# Antibody side chains at the surface of YedF

The target was the sulfurtransferase-like selenium metabolism protein YedF from Clostridia.

Target sequence: MVWSDSDSKLFVDMRGCWDIQKIFSVLKDVEEERISHAVAVLDSEGKAGAVADMAKERNLKVKVQKNHPDFYVHIDKIEEEEDLTRLSPELGSEFQQVFVVSSAFLGRGDDELGRLLMEDFLRELSHSEVVPQSVVFINSGVKLLCEESNVLQELMYLEKRKVGVFACEKSLDKYGLRQKLCVGTPIKIYNLVNYLASANKVVTLC

Starting antibody Fv, with the heavy and light chains each numbered sequentially: VH: DVQLQESGPGLVKPSQSLSLTCSVTGYSITGFNYWNWIRQFPGNKLEWMGYISYDGETDYNPSLKNRVSITRDTSKNQFFLKLNSVTAEDTARYYCTRGLNKFDYWGQGTLVTVSA VL: DIVMTQSQKFMSTSVGDRVSITCKASQNINQQLAWYQQKPGQSPKLLIYSARLDYTGVPDRFTGSGSGTDFTLTINNMKSEDLADYFCQQSRSDLLTFGAGTKLELK

All structures and binding effects described here were computed, and none was measured.

## CDR-L3 and the heavy-chain loops

The first candidate combined heavy Asn33Phe/light Asp94Trp, and its predicted binding was weaker than that of the starting design, which remained the reference. In CDR-H1, Asn33 had only grazed target Met156, whereas the phenylalanine rested against target Cys182. In CDR-L3, Asp94 had formed a salt bridge with target Lys162, which the uncharged tryptophan merely brushed. Light Gln31 also lost its hydrogen bond to target Gln96. The missing charge pair may have outweighed the new packing, but the effects of the two changes could not be separated.

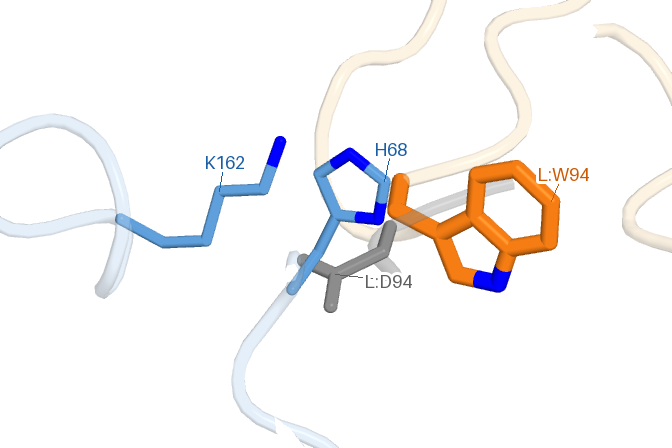
Light Asp94Trp beside target His68 and Lys162, with the old side chain in gray, the new one in orange and target residues in blue. These views use one predicted model apiece and draw its polar contacts as dashes; a bond that most other predictions lack is treated as absent in the text.

With heavy Leu100Phe/light Asp94Glu, the modelled interaction got much weaker. Leu100, in CDR-H3, had lain against target Glu159 and Lys160, and the phenylalanine kept only Lys160. Glu94 preserved the negative charge but found no lasting partner on the target, suggesting that the bridge to Lys162 depended on side-chain length too. Light Gln31 again lost target Gln96, and light Leu53 came away from target Ile187.

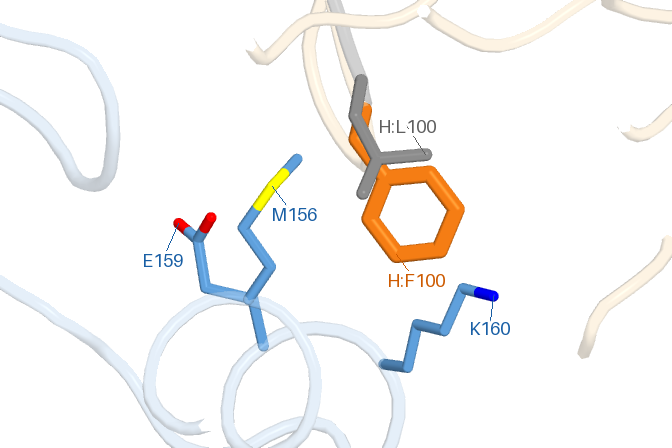
Heavy Leu100Phe with target Met156, Glu159 and Lys160.

Light Arg92Ser left predicted binding about the same, and the reference was kept. Both the long, charged arginine and the small serine made only glancing contact with target Lys162, so this CDR-L3 side chain appeared to contribute little.

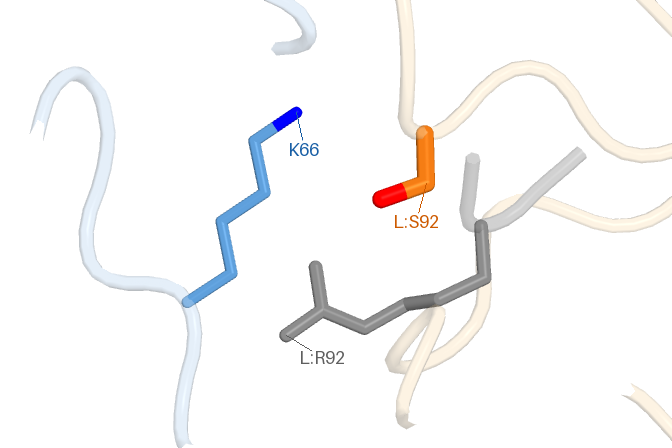
Light Arg92Ser with target Lys66.

The candidate carrying heavy Leu100Phe/light Asp94Asn was less likely to bind, by the model. This time Phe100 retained both of leucine's partners, target Glu159 and Lys160. Asn94 replaced the salt bridge to target Lys162 with a hydrogen bond, and light Asp54 gained packing against target Tyr190. The setback was smaller than with Glu94 alongside the same phenylalanine, which suggested that aspartate's shape mattered more than charge alone. The phenylalanine's own effect remained unknown.

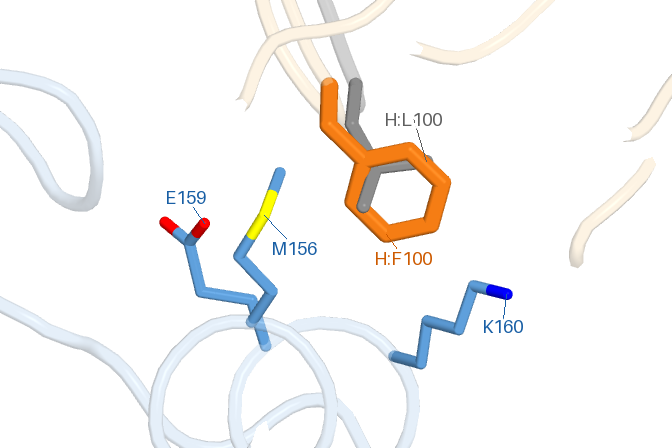
Heavy Leu100Phe, from the candidate with light Asp94Asn, beside target Met156, Glu159 and Lys160.

## CDR-L2 and CDR-L3

Light Asp54Tyr was inferior by the score. In CDR-L2, the aspartate had sat against target Lys188, forming a salt bridge with it and hydrogen bonds with target Tyr190 and Asn191. The tyrosine leaned on Tyr190 and Asn191 and bonded to the latter through its backbone, but it gave up Lys188. Neighbouring light Leu53 also reached target Tyr195. The added packing apparently could not make up for losing an acid beside the lysine.

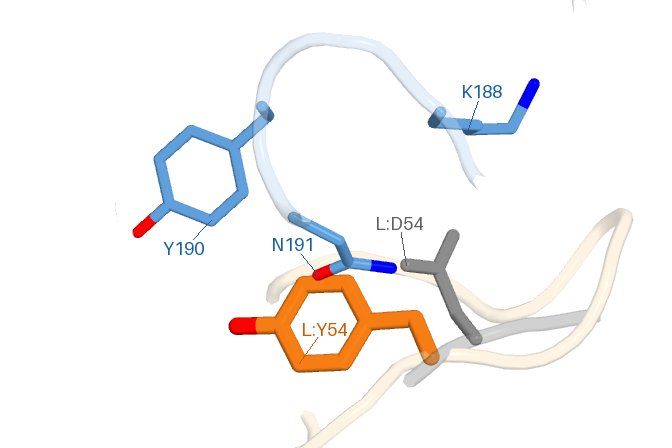
Light Asp54Tyr with target Lys188, Tyr190 and Asn191.

Light Ser93Gln made no appreciable difference to the modelled interaction and was not retained. The serine, in CDR-L3, had skimmed target Lys162, while the glutamine formed a hydrogen bond to it through the binder's backbone. Such a bond does not require a particular side chain, and here it brought no evident benefit.

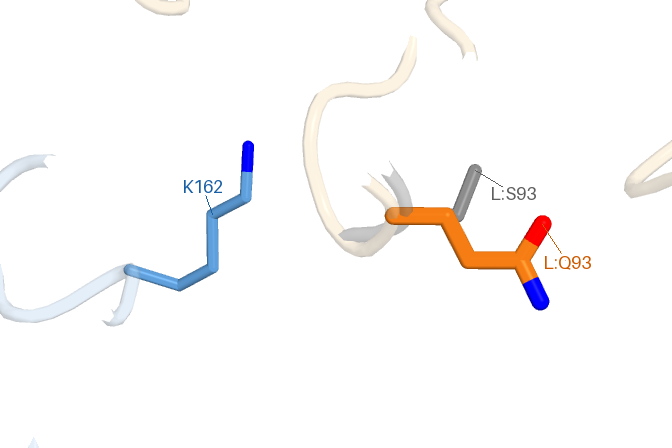
Light Ser93Gln near target Lys162, with the old binder laid onto the new pose.

Predicted binding was stronger with light Leu53Phe, and this candidate became the reference. The CDR-L2 leucine had nestled against target Phe166, Ile187 and Asn191. Phenylalanine kept all of these and extended to target Tyr195. The patch was largely nonpolar and included aromatic rings, so a broader hydrophobic side chain probably covered it more completely.

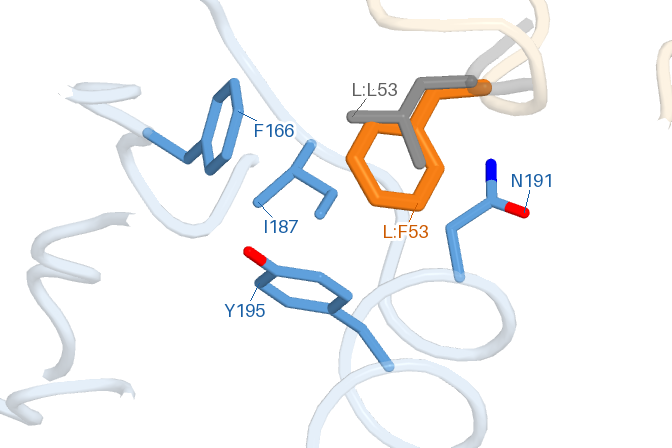
Light Leu53Phe among target Phe166, Ile187, Asn191 and Tyr195.

## CDR-H1 and the light-chain loops

Heavy Tyr34Phe was about as likely to bind as the reference, by the model, so the tyrosine stayed. Either ring at this CDR-H1 position lay against target Met156 and Lys160. Since the change removed only a hydroxyl, the ring itself seemed to supply the useful contact.

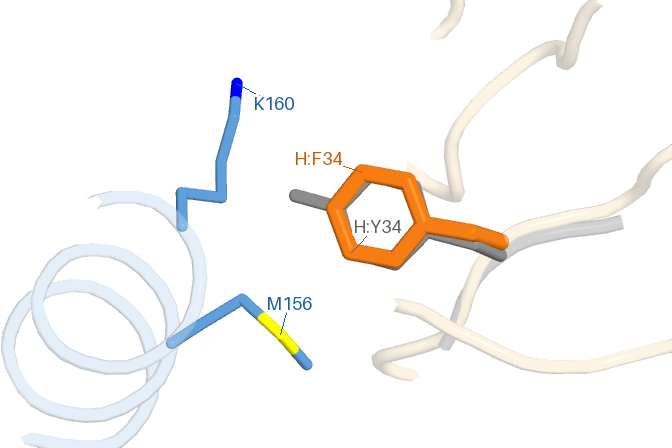
Heavy Tyr34Phe with target Met156 and Lys160.

Light Ser93Val was level with the reference by the score and was set aside. Valine, like serine, had only marginal contact with target Lys162. With small polar, longer polar and branched nonpolar residues all performing alike, this CDR-L3 position looked tolerant.

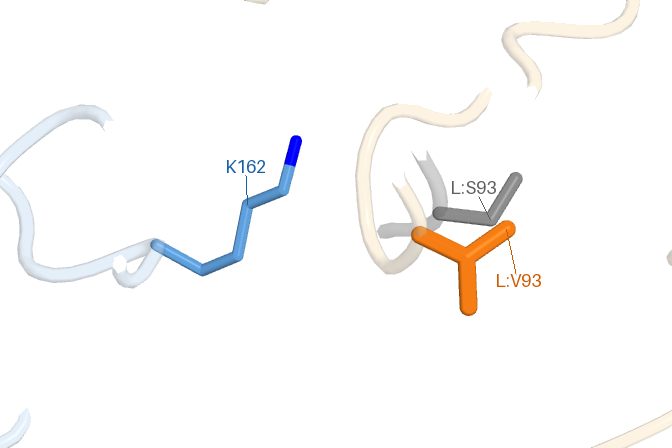
Light Ser93Val beside target Lys162.

Light Phe53Tyr made predicted binding much weaker. The tyrosine still met target Asn191 and Tyr195, but it lost Phe166 and Ile187, and the antibody's pose shifted. Light Arg52 also parted from Tyr195. New hydrogen bonds, from light Asn30 to target Glu94 and from the light Ser93 backbone to target Lys162, did not compensate. A hydroxyl is costly to bury without a partner, and it may have driven the ring off the nonpolar patch. The same chemical group that was immaterial at heavy position 34 thus mattered greatly here.

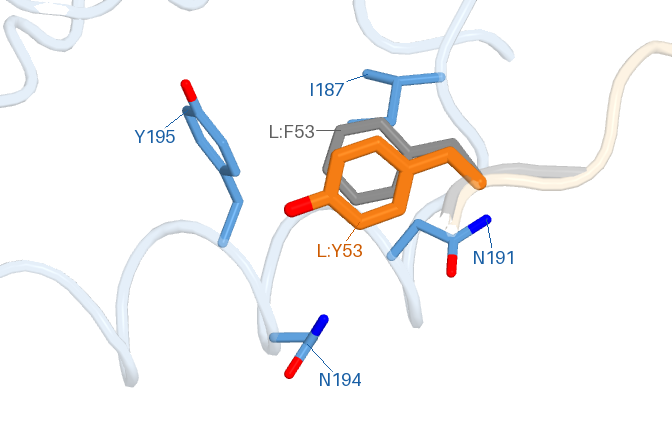
Light Phe53Tyr with target Ile187, Asn191, Asn194 and Tyr195, the old binder laid onto the new pose.

The modelled interaction was essentially unchanged by light Asn28Thr, which was not carried forward. This CDR-L1 asparagine had brushed target Pro89 and Glu90, and the threonine brushed target Glu94 instead. The light Ser93 backbone again bonded to target Lys162 without a clear gain. Position 28 seemed too peripheral for this change to matter.

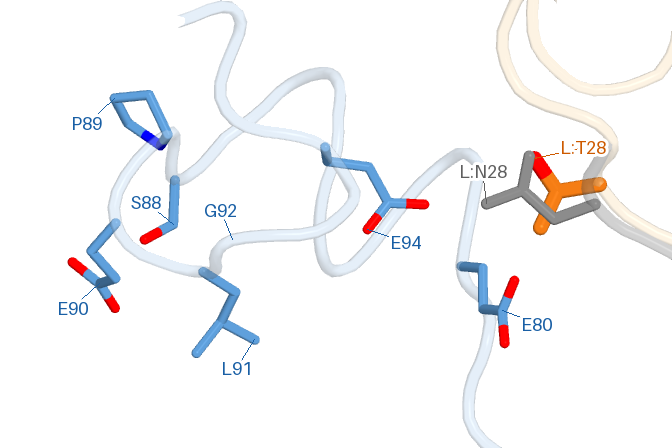
Light Asn28Thr near target Glu80, Ser88, Pro89, Glu90, Leu91, Gly92 and Glu94.

## CDR-H3 and the light-chain face

Heavy Asn101Val produced a candidate that was less likely to bind, by the model. In CDR-H3, the asparagine had hydrogen-bonded to the backbone of target Glu159 and to target Lys162. Valine has no polar side-chain atoms and kept only a faint contact with Glu159. The loss of those bonds was the likely cause.

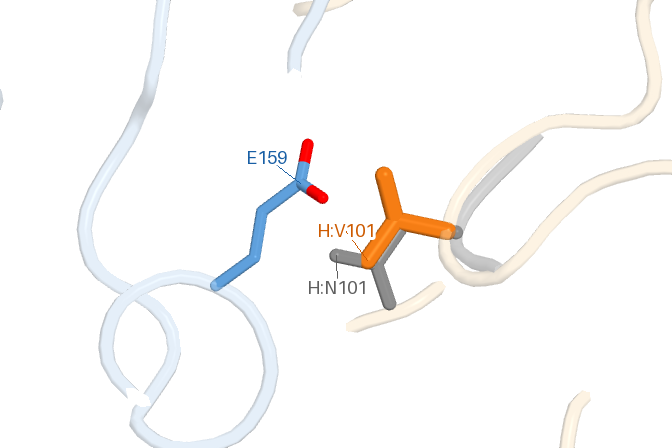
Heavy Asn101Val beside target Glu159, with the old binder laid onto the new pose.

Light Gln31Asn/Phe53Leu was inferior to the reference by the score. In that reference, Gln31 of CDR-L1 had hydrogen-bonded to target Gln133, whereas the shorter asparagine only grazed Gln133 and Tyr195. The restored leucine held on to target Phe166 and Asn191 but lacked the ring's contacts with Ile187 and Tyr195. This agreed with the earlier preference for phenylalanine at position 53, although the change at position 31 may have contributed.

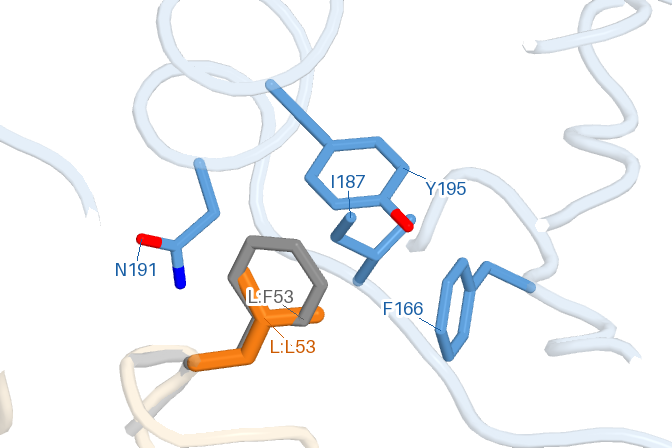
Light Phe53Leu with target Phe166, Ile187, Asn191 and Tyr195, the old binder laid onto the new pose.

With heavy Lys102His, the modelled interaction got stronger, and the candidate became the reference, carrying light Phe53 with it. Both residues at this CDR-H3 position hydrogen-bonded to target Thr185 and sat against it, so the direct contacts did not explain the gain. Elsewhere, light Gln32 recovered its packing against target Lys162, and the light Val58 backbone recovered its hydrogen bond to target Lys188, both of which the starting design had shown. The more rigid, mostly neutral histidine may have helped the surrounding interface settle.

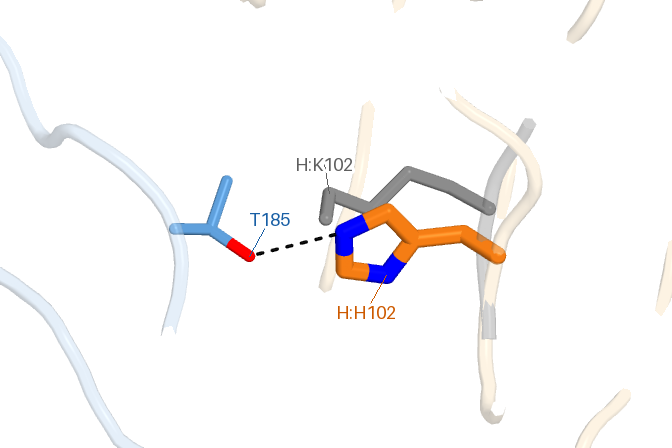
Heavy Lys102His beside target Thr185.

Predicted binding was far weaker after light Tyr49Arg. This framework tyrosine had lain across target Phe166 and Thr185 and hydrogen-bonded to the backbone of target Pro186. Arginine preserved that bond and the contact with Thr185 but lost Phe166. Heavy His102 also lost both its bond and its packing with Thr185, and light Gln32 no longer rested on target Lys162. The aromatic ring therefore seemed to support neighbouring contacts as well as its own, a role that a flexible, charged side chain filled poorly.

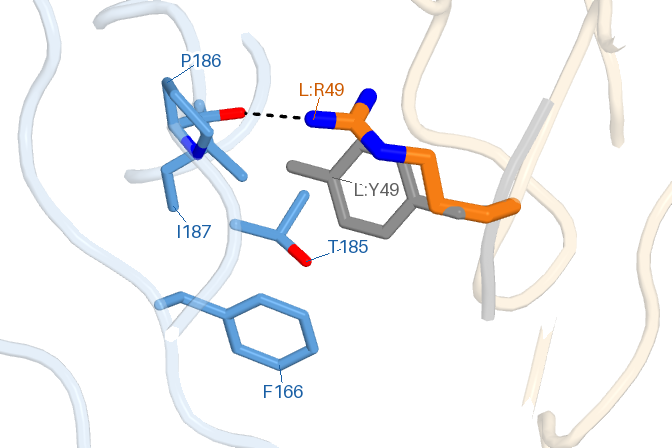
Light Tyr49Arg with target Phe166, Thr185, Pro186 and Ile187.

## The CDR1 loops and CDR-L2

Heavy Phe32Val/light Gln32His was superior by the score, and both changes entered the reference. In CDR-H1, Phe32 had contacted target Leu152, Gln153 and Met156. The smaller valine kept Leu152 and Met156 and exchanged Gln153 for the nonpolar Val183. Around it, heavy Tyr27 settled against target Cys182, heavy Asn33 hydrogen-bonded to the Cys182 backbone, and heavy Tyr54 took over the contact with Gln153. In CDR-L1, His32 still lay against target Lys162 but lacked the glutamine's hydrogen bond to that residue's backbone. Removing bulk may have let the heavy-chain loops fit more closely, but neither change was tested alone, so the credit belonged to the pair.

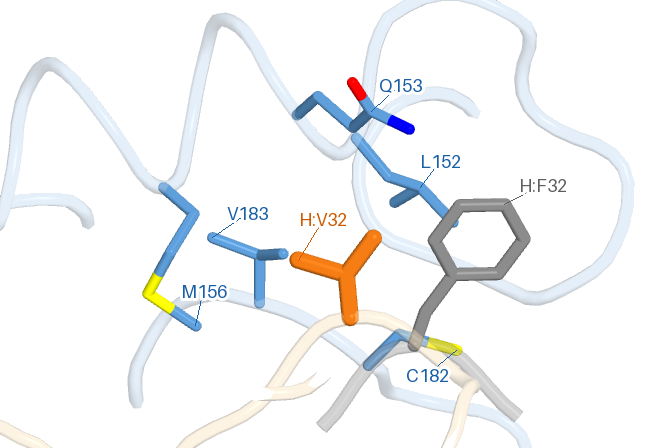
Heavy Phe32Val with target Leu152, Gln153, Met156, Cys182 and Val183.

Light Tyr55Glu left the candidate much less likely to bind, by the model. The CDR-L2 tyrosine had rested on target Thr185, while the glutamate only skimmed Thr185 and Lys188 and formed no salt bridge. The hydrogen bonds from heavy Asn33 to the target Cys182 backbone and from the light Val58 backbone to target Lys188 both disappeared, although light Arg52 gained one to target Ser198. As at light position 49, replacing a ring beside Thr185 with a charge appeared to unsettle contacts well beyond the changed residue.

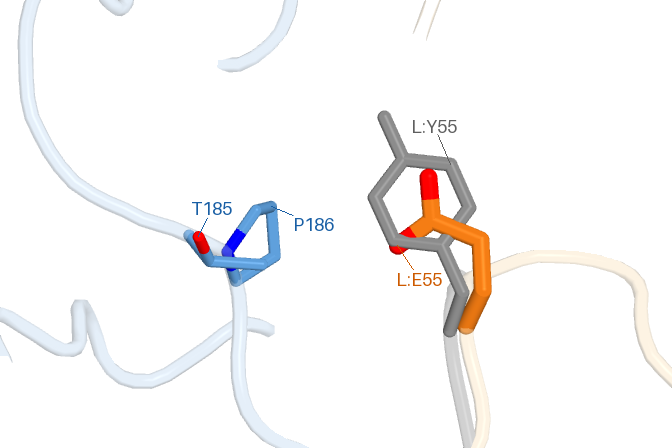
Light Tyr55Glu beside target Thr185 and Pro186.

## The interface as a whole

The best design carried heavy Phe32Val/Lys102His and light Gln32His/Leu53Phe. Its predicted binding was far stronger than that of the starting antibody, and its interface was modelled with confidence.

Final sequence: VH: DVQLQESGPGLVKPSQSLSLTCSVTGYSITGVNYWNWIRQFPGNKLEWMGYISYDGETDYNPSLKNRVSITRDTSKNQFFLKLNSVTAEDTARYYCTRGLNHFDYWGQGTLVTVSA VL: DIVMTQSQKFMSTSVGDRVSITCKASQNINQHLAWYQQKPGQSPKLLIYSARFDYTGVPDRFTGSGSGTDFTLTINNMKSEDLADYFCQQSRSDLLTFGAGTKLELK

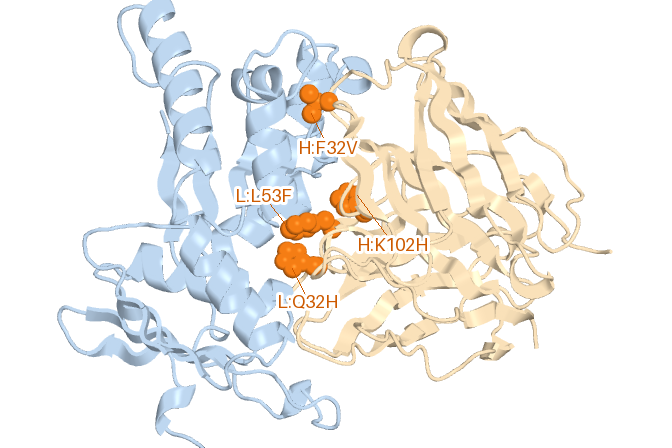
The whole final complex, with the target in pale blue, the binder in pale orange and the side chains that differ from the start as orange spheres.

The predictions favored aromatic cover for the target surface around Phe166, Thr185, Ile187 and Tyr195, supplied by light Tyr49, Phe53 and Tyr55. At light position 53, phenylalanine was preferred to both leucine and tyrosine. Beside target Thr185, heavy position 102 did better with histidine than with lysine.

They also favored short polar side chains facing the target's lysines. Light Asp54 paired with Lys188, and heavy Asn101 linked Lys162 with the Glu159 backbone. Light Asp94 bridged to Lys162 and seemed worth preserving, although it was only ever replaced alongside another change. At target Leu152, Met156 and Val183, a compact heavy Val32 was favored in combination with light His32, while either ring tested at heavy position 34 served against Met156.

Light positions 28, 92 and 93 offered little predicted gain or loss. The changes the predictions argued against were charges in place of the tyrosines beside target Thr185, a hydroxyl on the ring at light position 53, and the loss of the acidic or hydrogen-bonding partners of target Lys162 and Lys188.